Researcher: An aspartate on a helix, next to strands rich in leucine and valine, marks this site on a putative lumazine-binding protein from Bacillota.

The target sequence is: METRREKSIRDLLEQYFDAISNADVVKLKTIFHPNASMYGYLGDQVVVGTPEIFYADLNSKPSMIKQNIKCTCVVDSIQVISNTATASILVDNFYGVATVNDSFHLIKFDNEWKIVCKTFTTL

The starting nanobody, numbered sequentially along its chain, is: QVQLVESGGGLVQAGGSLRLSCAASESLSDVSLMGWFRQAPGPEREFVATIYLSSDTPYYRNSVKGRFTISRDNAKNTVYLQMNNMKPEDTAVYYCAAARSFTEMLFGRALYWGQGTQVTVSS

In silico complex, binder last:
């Protein structure tokens, strides 16, 4: 059973997936808080910092849609506590190279949900 | 077509040093990174190190961090891999690579590859 607030997070995650599928960095920057952090693993490589490396990566090549790469996204969990939330998704076949588990921390800021931290790993 | 030509491979004693070079036949406007992979007998090619051509920001496989240094000479379209304190497990054919993005580099989806140079570390 999904609450109204959980639906709001699900809608954001769908917009996130649409943005990464189209390599739409402008849209991603509206989903991420400007001071967001990002930590994770691409294979064995640790990544520490902000989404800027992710934006640069998406901007450097044609989108998955333009390359006809069939990528899918499944929402694994959503938890909302007041104006905070956590969520996780599984992104399968990202650019044809990896399955990625993304975990998000979100806040509701100025009546909008924003991602403030992403942690991730390739599987 | 663009060619990447490696040099500097050879035989070295454990604890010794080698410096690899990779010269590009022309300026690479369609890539963001150059880097090195290696392949030992049997296993897949593995990522070793990469450098962003715009910022000279380097990234390393954990097992070589602190021992290997990647650098470049922009005027010569050349990247270098300084390999210090070498170990028998560093024995491999080393390949130069150039990629559009960080993700493509890390997962071996480079646009350009060299033909490889053998590095052998004897005990």
């Amino acid at each position: 059973m999904e609450t109204r607030r959980e639906k709001s997070i699900r809608d954001l995650l769908e917009q996130y997936f649409d943005a990464i599928s189209n390599a739409d960095v402008v849209k991603l920057k509206t989903i991420f808080h400007p001071n967001a952090s990002m930590y994770g693993y691409l294979g064995d490589q640790v990544v520490v910092g902000t989404p800027e490396i992710f934006y640069a990566d998406l901007n450097s090549k044609p989108s998955m849609i333009k390359q006809n790469i069939k990528c899918t996204c499944v929402v694994d969990s959503i938890q909302v506590i007041s104006n905070t939330a956590t969520a996780s998704i599984l992104v399968d076949n990202f650019y044809g190279v990896a399955t990625v588990n993304d975990s998000f921390h979100l806040i509701k800021f100025d009546n909008e949900w924003k991602i403030v931290c992403k942690t991730f790993t390739t599987l | 077509q663009v060619q990447l030509v490696e040099s500097g491979g050879g035989l070295v004693q454990a604890g010794g040093s080698l410096r690899l070079s990779c010269a590009a036949s022309e300026s690479l406007s369609d890539v963001s990174l150059m880097g090195w992979f290696r392949q030992a007998p049997g296993p897949e090619r593995e990522f070793v190190a990469t450098i962003y051509l715009s910022s000279d920001t380097p990234y390393y496989r954990n097992s070589v961090k602190g021992r290997f240094t990647i650098s470049r000479d922009n005027a010569k379209n050349t990247v270098y891999l300084q390999m210090n304190n070498m170990k028998p497990e560093d024995t491999a054919v080393y390949y130069c690579a150039a990629a559009r993005s960080f993700t493509e580099m890390l997962f071996g989806r480079a646009l350009y590859w060299g033909q490889g140079t053998q590095v052998t570390v004897s005990s």

How do they meet?

Modeller: Every structure and binding change here comes from computer prediction, with nothing measured at the bench. That aspartate, the target's Asp57, hydrogen-bonds to Ser101, Phe102 and Thr103 in the binder's CDR3 loop. Binder Phe102, Leu106 and Phe107 gather around target Leu42.

Researcher: How does swapping the binder's threonine 57 to valine look for binding?

Modeller: Unremarkable, with predicted binding about unchanged. Neither side chain holds a steady target contact from this CDR2 position, although binder Tyr59 picks up target Ile53. The starting design remains the baseline.

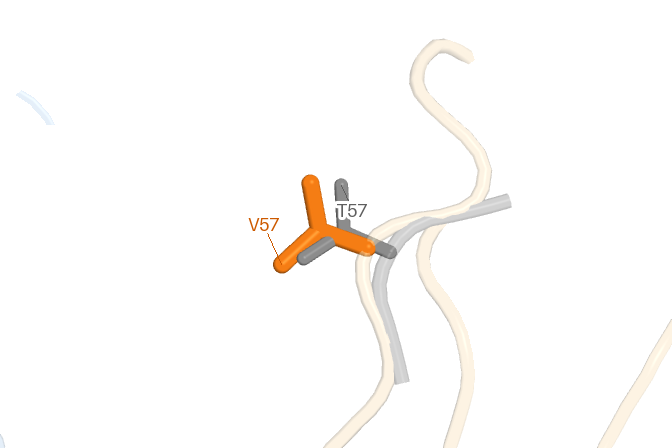
Threonine 57 to valine, with no target residue near enough to draw; close-ups show old side chains in gray, new ones in orange and target residues in blue. Only one of the repeated predictions is pictured each time, with dashes for its possible hydrogen bonds; the discussion ignores those that don't recur across predictions.

Researcher: Good or bad for binding: phenylalanine 107 to tryptophan?

Modeller: Very bad, by prediction. The phenylalanine lies against target Leu42, Val97 and Thr122, while the variant has no reliable placement on the target. The double ring is probably too bulky here, and the swap is dropped.

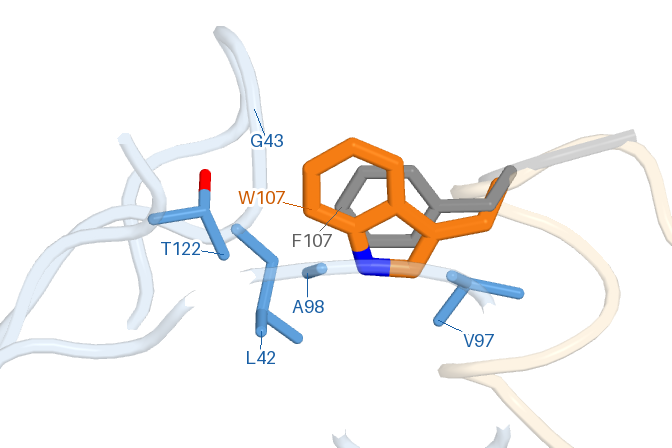
Phenylalanine 107 to tryptophan, overlaid on the baseline pose, with target Leu42, Val97 and Thr122.

Researcher: Does binding get worse or better with threonine 103 to glutamate?

Modeller: Much worse, the prediction says. Thr103 hydrogen-bonds to target Asp57 through both backbone and side chain, and no convincing complex forms with glutamate. Trading a hydroxyl for a negative charge beside an aspartate plausibly causes repulsion. Threonine stays.

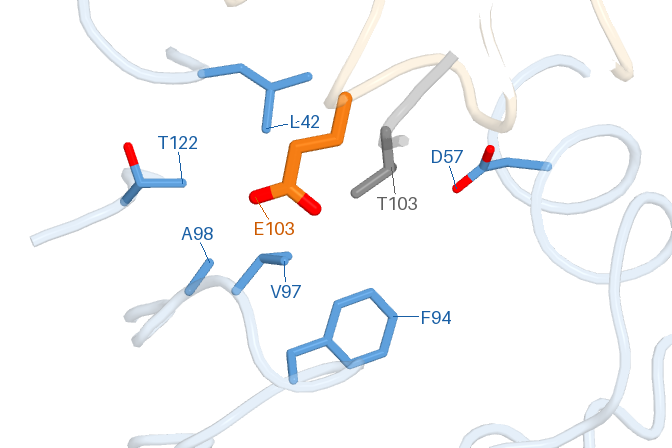
Threonine 103 to glutamate, near target Leu42, Asp57 and Val97.

Researcher: How does tyrosine 52 to phenylalanine look, together with threonine 57 to valine?

Modeller: Promising: predicted binding improves, and this becomes the baseline. Tyr52 only grazes target Ile53, but the binder shifts and Phe52 lies along the helix against Ile53, Ala56, Asp57 and Ser60. Val57 reaches target Ala56, and binder Tyr59 gains Val47, Ile53 and a hydrogen bond to the Val48 backbone. In exchange, binder Arg100 loses its packing on Lys61 and Ser101 its bond to Asp57. Since valine alone changes little, removing the hydroxyl probably lets the ring settle closer.

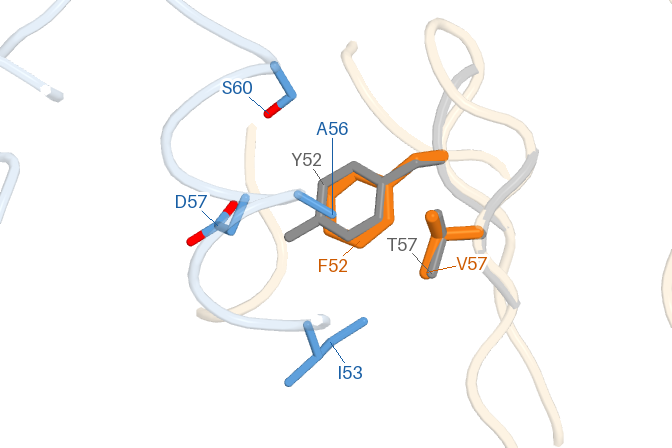
Tyrosine 52 to phenylalanine and threonine 57 to valine, with the binders overlaid beside target Ile53, Ala56, Asp57 and Ser60.

Researcher: Good or bad: glutamate 104 to serine with phenylalanine 107 to tyrosine?

Modeller: Very bad for predicted binding, so neither is kept. Serine retains only a trace of the glutamate's contact with target Val97. Tyrosine keeps Leu42, Gly43 and Thr122, even hydrogen-bonding to the last, but loses Ala98. Binder Phe47 also gains target Gln45. Either swap could be responsible, and an extra hydrogen bond evidently guarantees nothing.

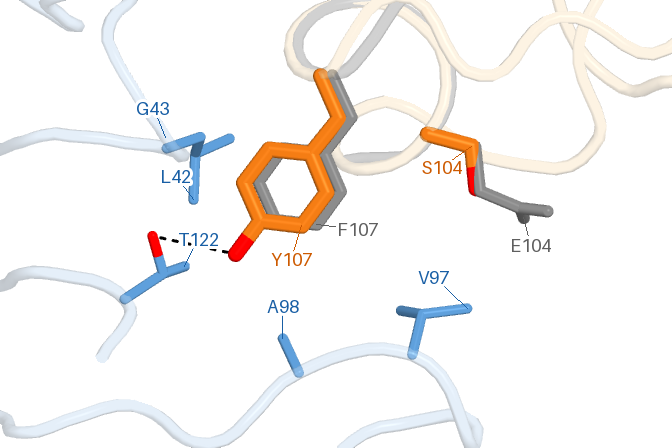
Glutamate 104 to serine and phenylalanine 107 to tyrosine, with target Leu42, Val97, Ala98 and Thr122.

Researcher: Is binding worse or better with tyrosine 59 to arginine, arginine 100 to isoleucine, serine 101 to glycine and arginine 109 to proline?

Modeller: Most likely far worse, and the baseline stands. The variant finds no dependable pose. In the baseline, Tyr59 hydrogen-bonds to the backbone of target Val46 and Val48 and rests on Val47 and Ile53. Ser101 meets target Lys61, while the two arginines only brush the target. Tyr59 has most to lose, but this trial cannot separate the swaps.

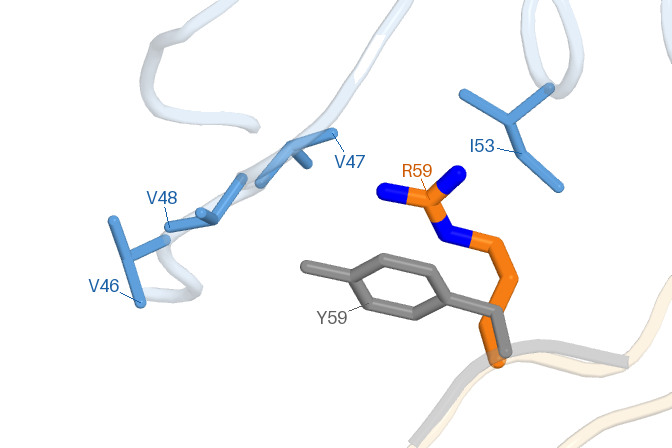
Tyrosine 59 to arginine, overlaid on the baseline pose, with target Val46, Val47, Val48 and Ile53.

Researcher: How does phenylalanine 102 to isoleucine look?

Modeller: Poor; predicted binding deteriorates sharply, and phenylalanine stays. Isoleucine still touches target Ile53 and Asp57 and keeps the backbone hydrogen bond to Asp57, but loses Leu42 and Val47. Being hydrophobic seems insufficient without the ring's reach from helix to strands.

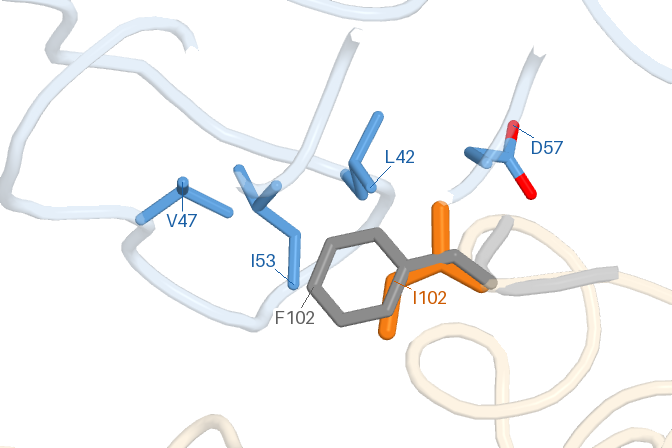
Phenylalanine 102 to isoleucine, among target Leu42, Val47, Ile53 and Asp57.

Researcher: Good or bad: phenylalanine 52 to leucine, tyrosine 59 to glycine, leucine 106 to asparagine and phenylalanine 107 to serine?

Modeller: Very bad in the prediction, with no trustworthy complex, so all are discarded. The original residues cover the target's helix, the strand around Val47 and the patch around Leu42. Removing three rings and making a leucine polar probably strips away too much packing, though no single swap can be blamed.

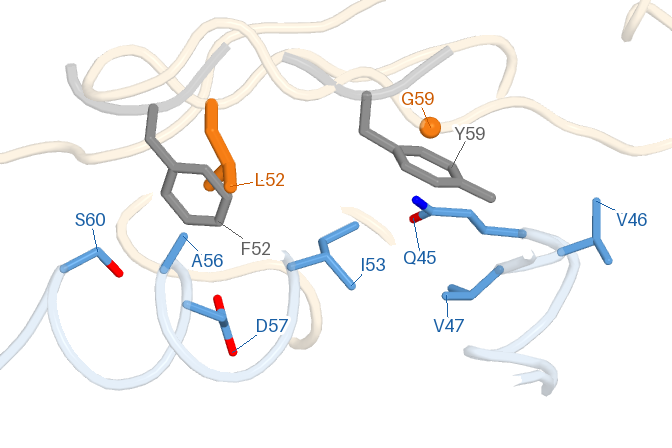
Phenylalanine 52 to leucine and tyrosine 59 to glycine, with target Val47, Ile53, Ala56, Asp57 and Ser60.

Researcher: Does binding get worse or better with threonine 103 to methionine?

Modeller: Most likely neither, so the baseline is unchanged. In the shifted pose, Thr103 rests on target Val97. Methionine adds Leu42, Phe94 and Thr122, and binder Phe107 gains Val97. There seems to be room for a long uncharged side chain, but the contacts don't explain why it brings no benefit.

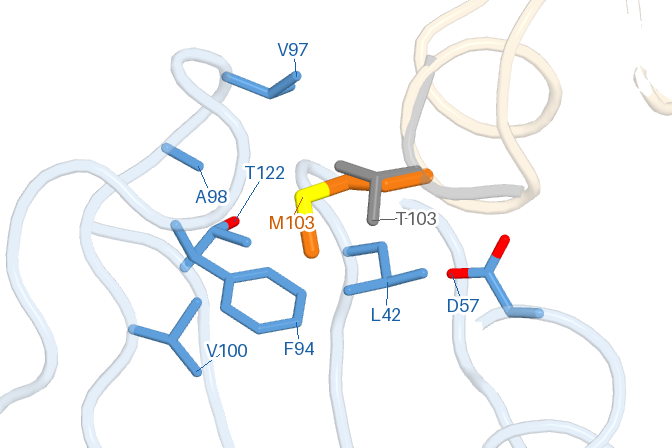
Threonine 103 to methionine, with target Leu42, Phe94, Val97 and Thr122.

Researcher: How does tyrosine 59 to valine look?

Modeller: Poor; predicted binding falls steeply, and tyrosine stays. Valine meets only target Gln45, giving up the packing on Val47 and Ile53 and both hydrogen bonds to the strand's backbone. Binder Phe52 also loses Ala56, Asp57 and Ser60, while Arg100 and Thr103 recover their starting contacts with target Lys61 and Asp57. This suggests the tyrosine holds CDR2 in its shifted position.

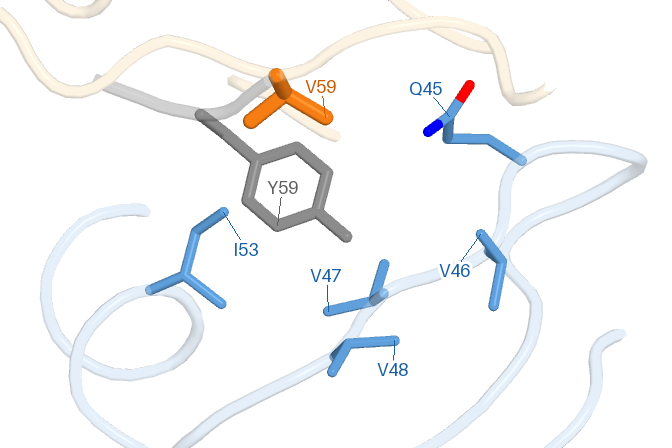
Tyrosine 59 to valine, beside target Gln45, Val46, Val47, Val48 and Ile53.

Researcher: Good or bad: threonine 103 to proline?

Modeller: Good, according to the prediction, and it joins the baseline. The contact moves from target Val97 to Leu42. Methionine reaches Leu42 too without helping, so that contact is an unlikely explanation by itself. Proline restricts the backbone and may steady CDR3 in a suitable shape.

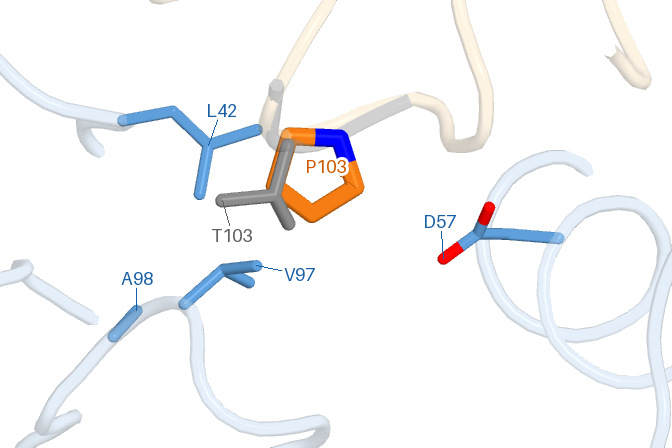
Threonine 103 to proline, with target Leu42, Asp57, Val97 and Ala98.

Researcher: Is binding worse or better with phenylalanine 52 to tyrosine?

Modeller: Far worse, most likely, so phenylalanine remains. Phe52 lies against target Ile53, Ala56, Asp57 and Ser60, and with the hydroxyl restored the binder has no credible pose. This isolates position 52 and suggests that the close fit against the helix leaves no comfortable place for a hydroxyl.

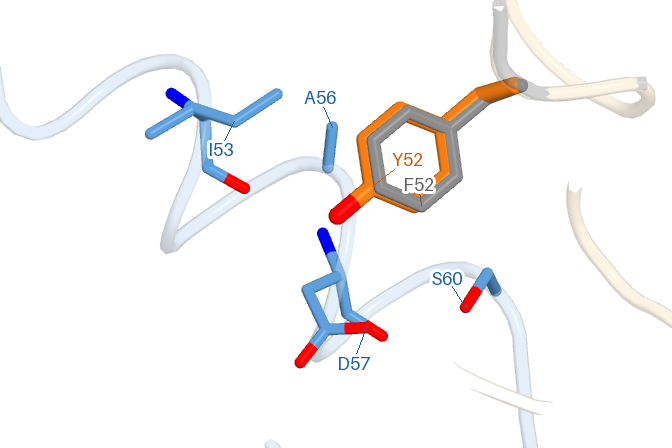
Phenylalanine 52 to tyrosine, overlaid on the baseline pose, with target Ile53, Ala56, Asp57 and Ser60.

Researcher: How does aspartate 30 to glycine look?

Modeller: Unremarkable; computed binding is about the same. This CDR1 position makes no lasting target contact with either residue, which fits the indifference. The swap is not carried forward.

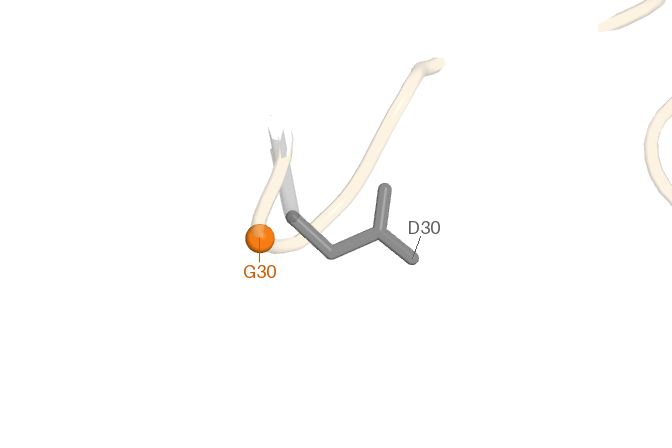
Aspartate 30 to glycine, with no target residue close enough to show.

Researcher: Good or bad: serine 32 to leucine, aspartate 56 to glycine, leucine 106 to methionine and phenylalanine 107 to methionine?

Modeller: Good for predicted binding, and all four enter the baseline. In CDR1, Ser32 only skims target Ser60, whereas leucine rests on Ser60 and Lys61. Position 56 has no steady contact either way. Met106 keeps target Leu42 and Gln45, while Met107 keeps Leu42 and Ala98 but releases Gly43 and Thr122. Binder Phe47 gains a backbone hydrogen bond to Gln45, and Pro103 loses Leu42. Wider helix coverage or the methionines' flexibility may help, but the credit belongs to the set.

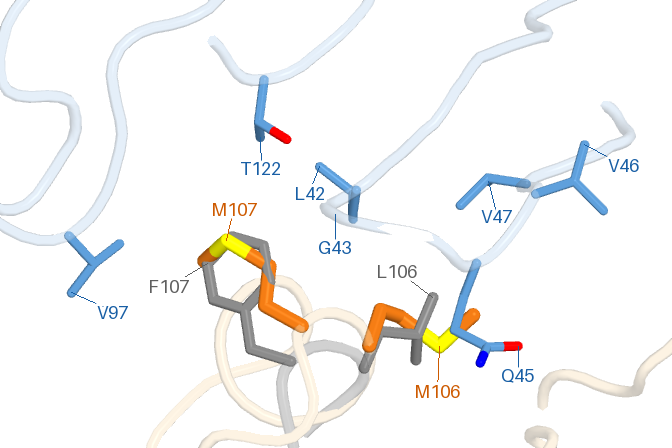
Leucine 106 to methionine and phenylalanine 107 to methionine, near target Leu42, Gly43, Gln45 and Thr122.

Researcher: Is binding worse or better with leucine 32 to methionine, phenylalanine 52 to tyrosine, serine 101 to lysine and phenylalanine 102 to tyrosine?

Modeller: Most likely much worse, and none is kept. No reliable pose emerges to replace the helix contacts of Leu32 and Phe52 or Phe102's bridge to the strands. Lysine could repel target Lys61, which Ser101 lightly touches. However, tyrosine at 52 is already damaging alone, so the other swaps cannot be judged.

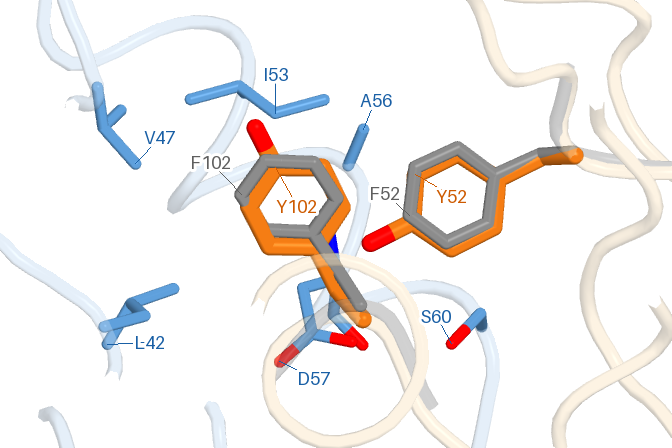
Phenylalanine 52 to tyrosine and phenylalanine 102 to tyrosine, overlaid on the baseline pose, with target Leu42, Val47, Ile53 and Asp57.

Researcher: Which design comes out best overall?

Modeller: The one carrying Leu32, Phe52, Gly56, Val57, Pro103, Met106 and Met107. Its modelled interface is confident, and its predicted binding is far better than the starting design's.

Its sequence is: QVQLVESGGGLVQAGGSLRLSCAASESLSDVLLMGWFRQAPGPEREFVATIFLSSGVPYYRNSVKGRFTISRDNAKNTVYLQMNNMKPEDTAVYYCAAARSFPEMMMGRALYWGQGTQVTVSS

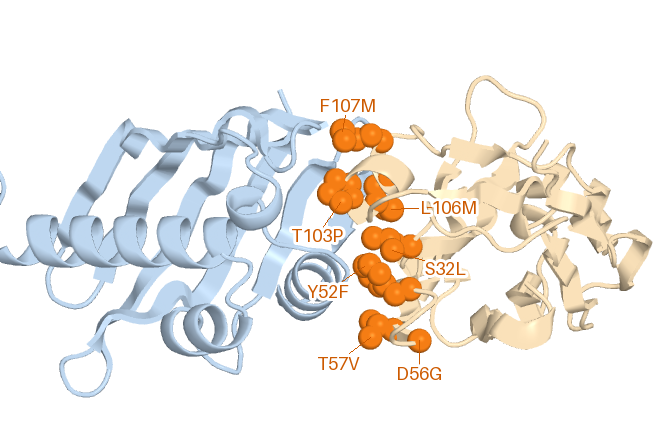
The final complex, with the target in pale blue, the binder in pale orange and side chains that differ from the start as orange spheres.

Researcher: What does this target want from a binder?

Modeller: The predictions favor three aromatic anchors. Phe52 lies along the target's helix, Tyr59 covers Val47 and Ile53 while hydrogen-bonding to the strand's backbone, and Phe102 spans Leu42 to Ile53 with a backbone bond to Asp57. They also favor proline at binder position 103. Hydrophobic side chains at 106 and 107 suit target Leu42, and binder Leu32 and Val57 extend the helix coverage, though these are favored only in combinations.

They disfavor tyrosine at 52, smaller branched side chains at 59 or 102, and, at least in the starting pose, glutamate at 103 or tryptophan at 107. The binder's framework Glu44 sits near target Asp44, a like-charge pairing that remains untested.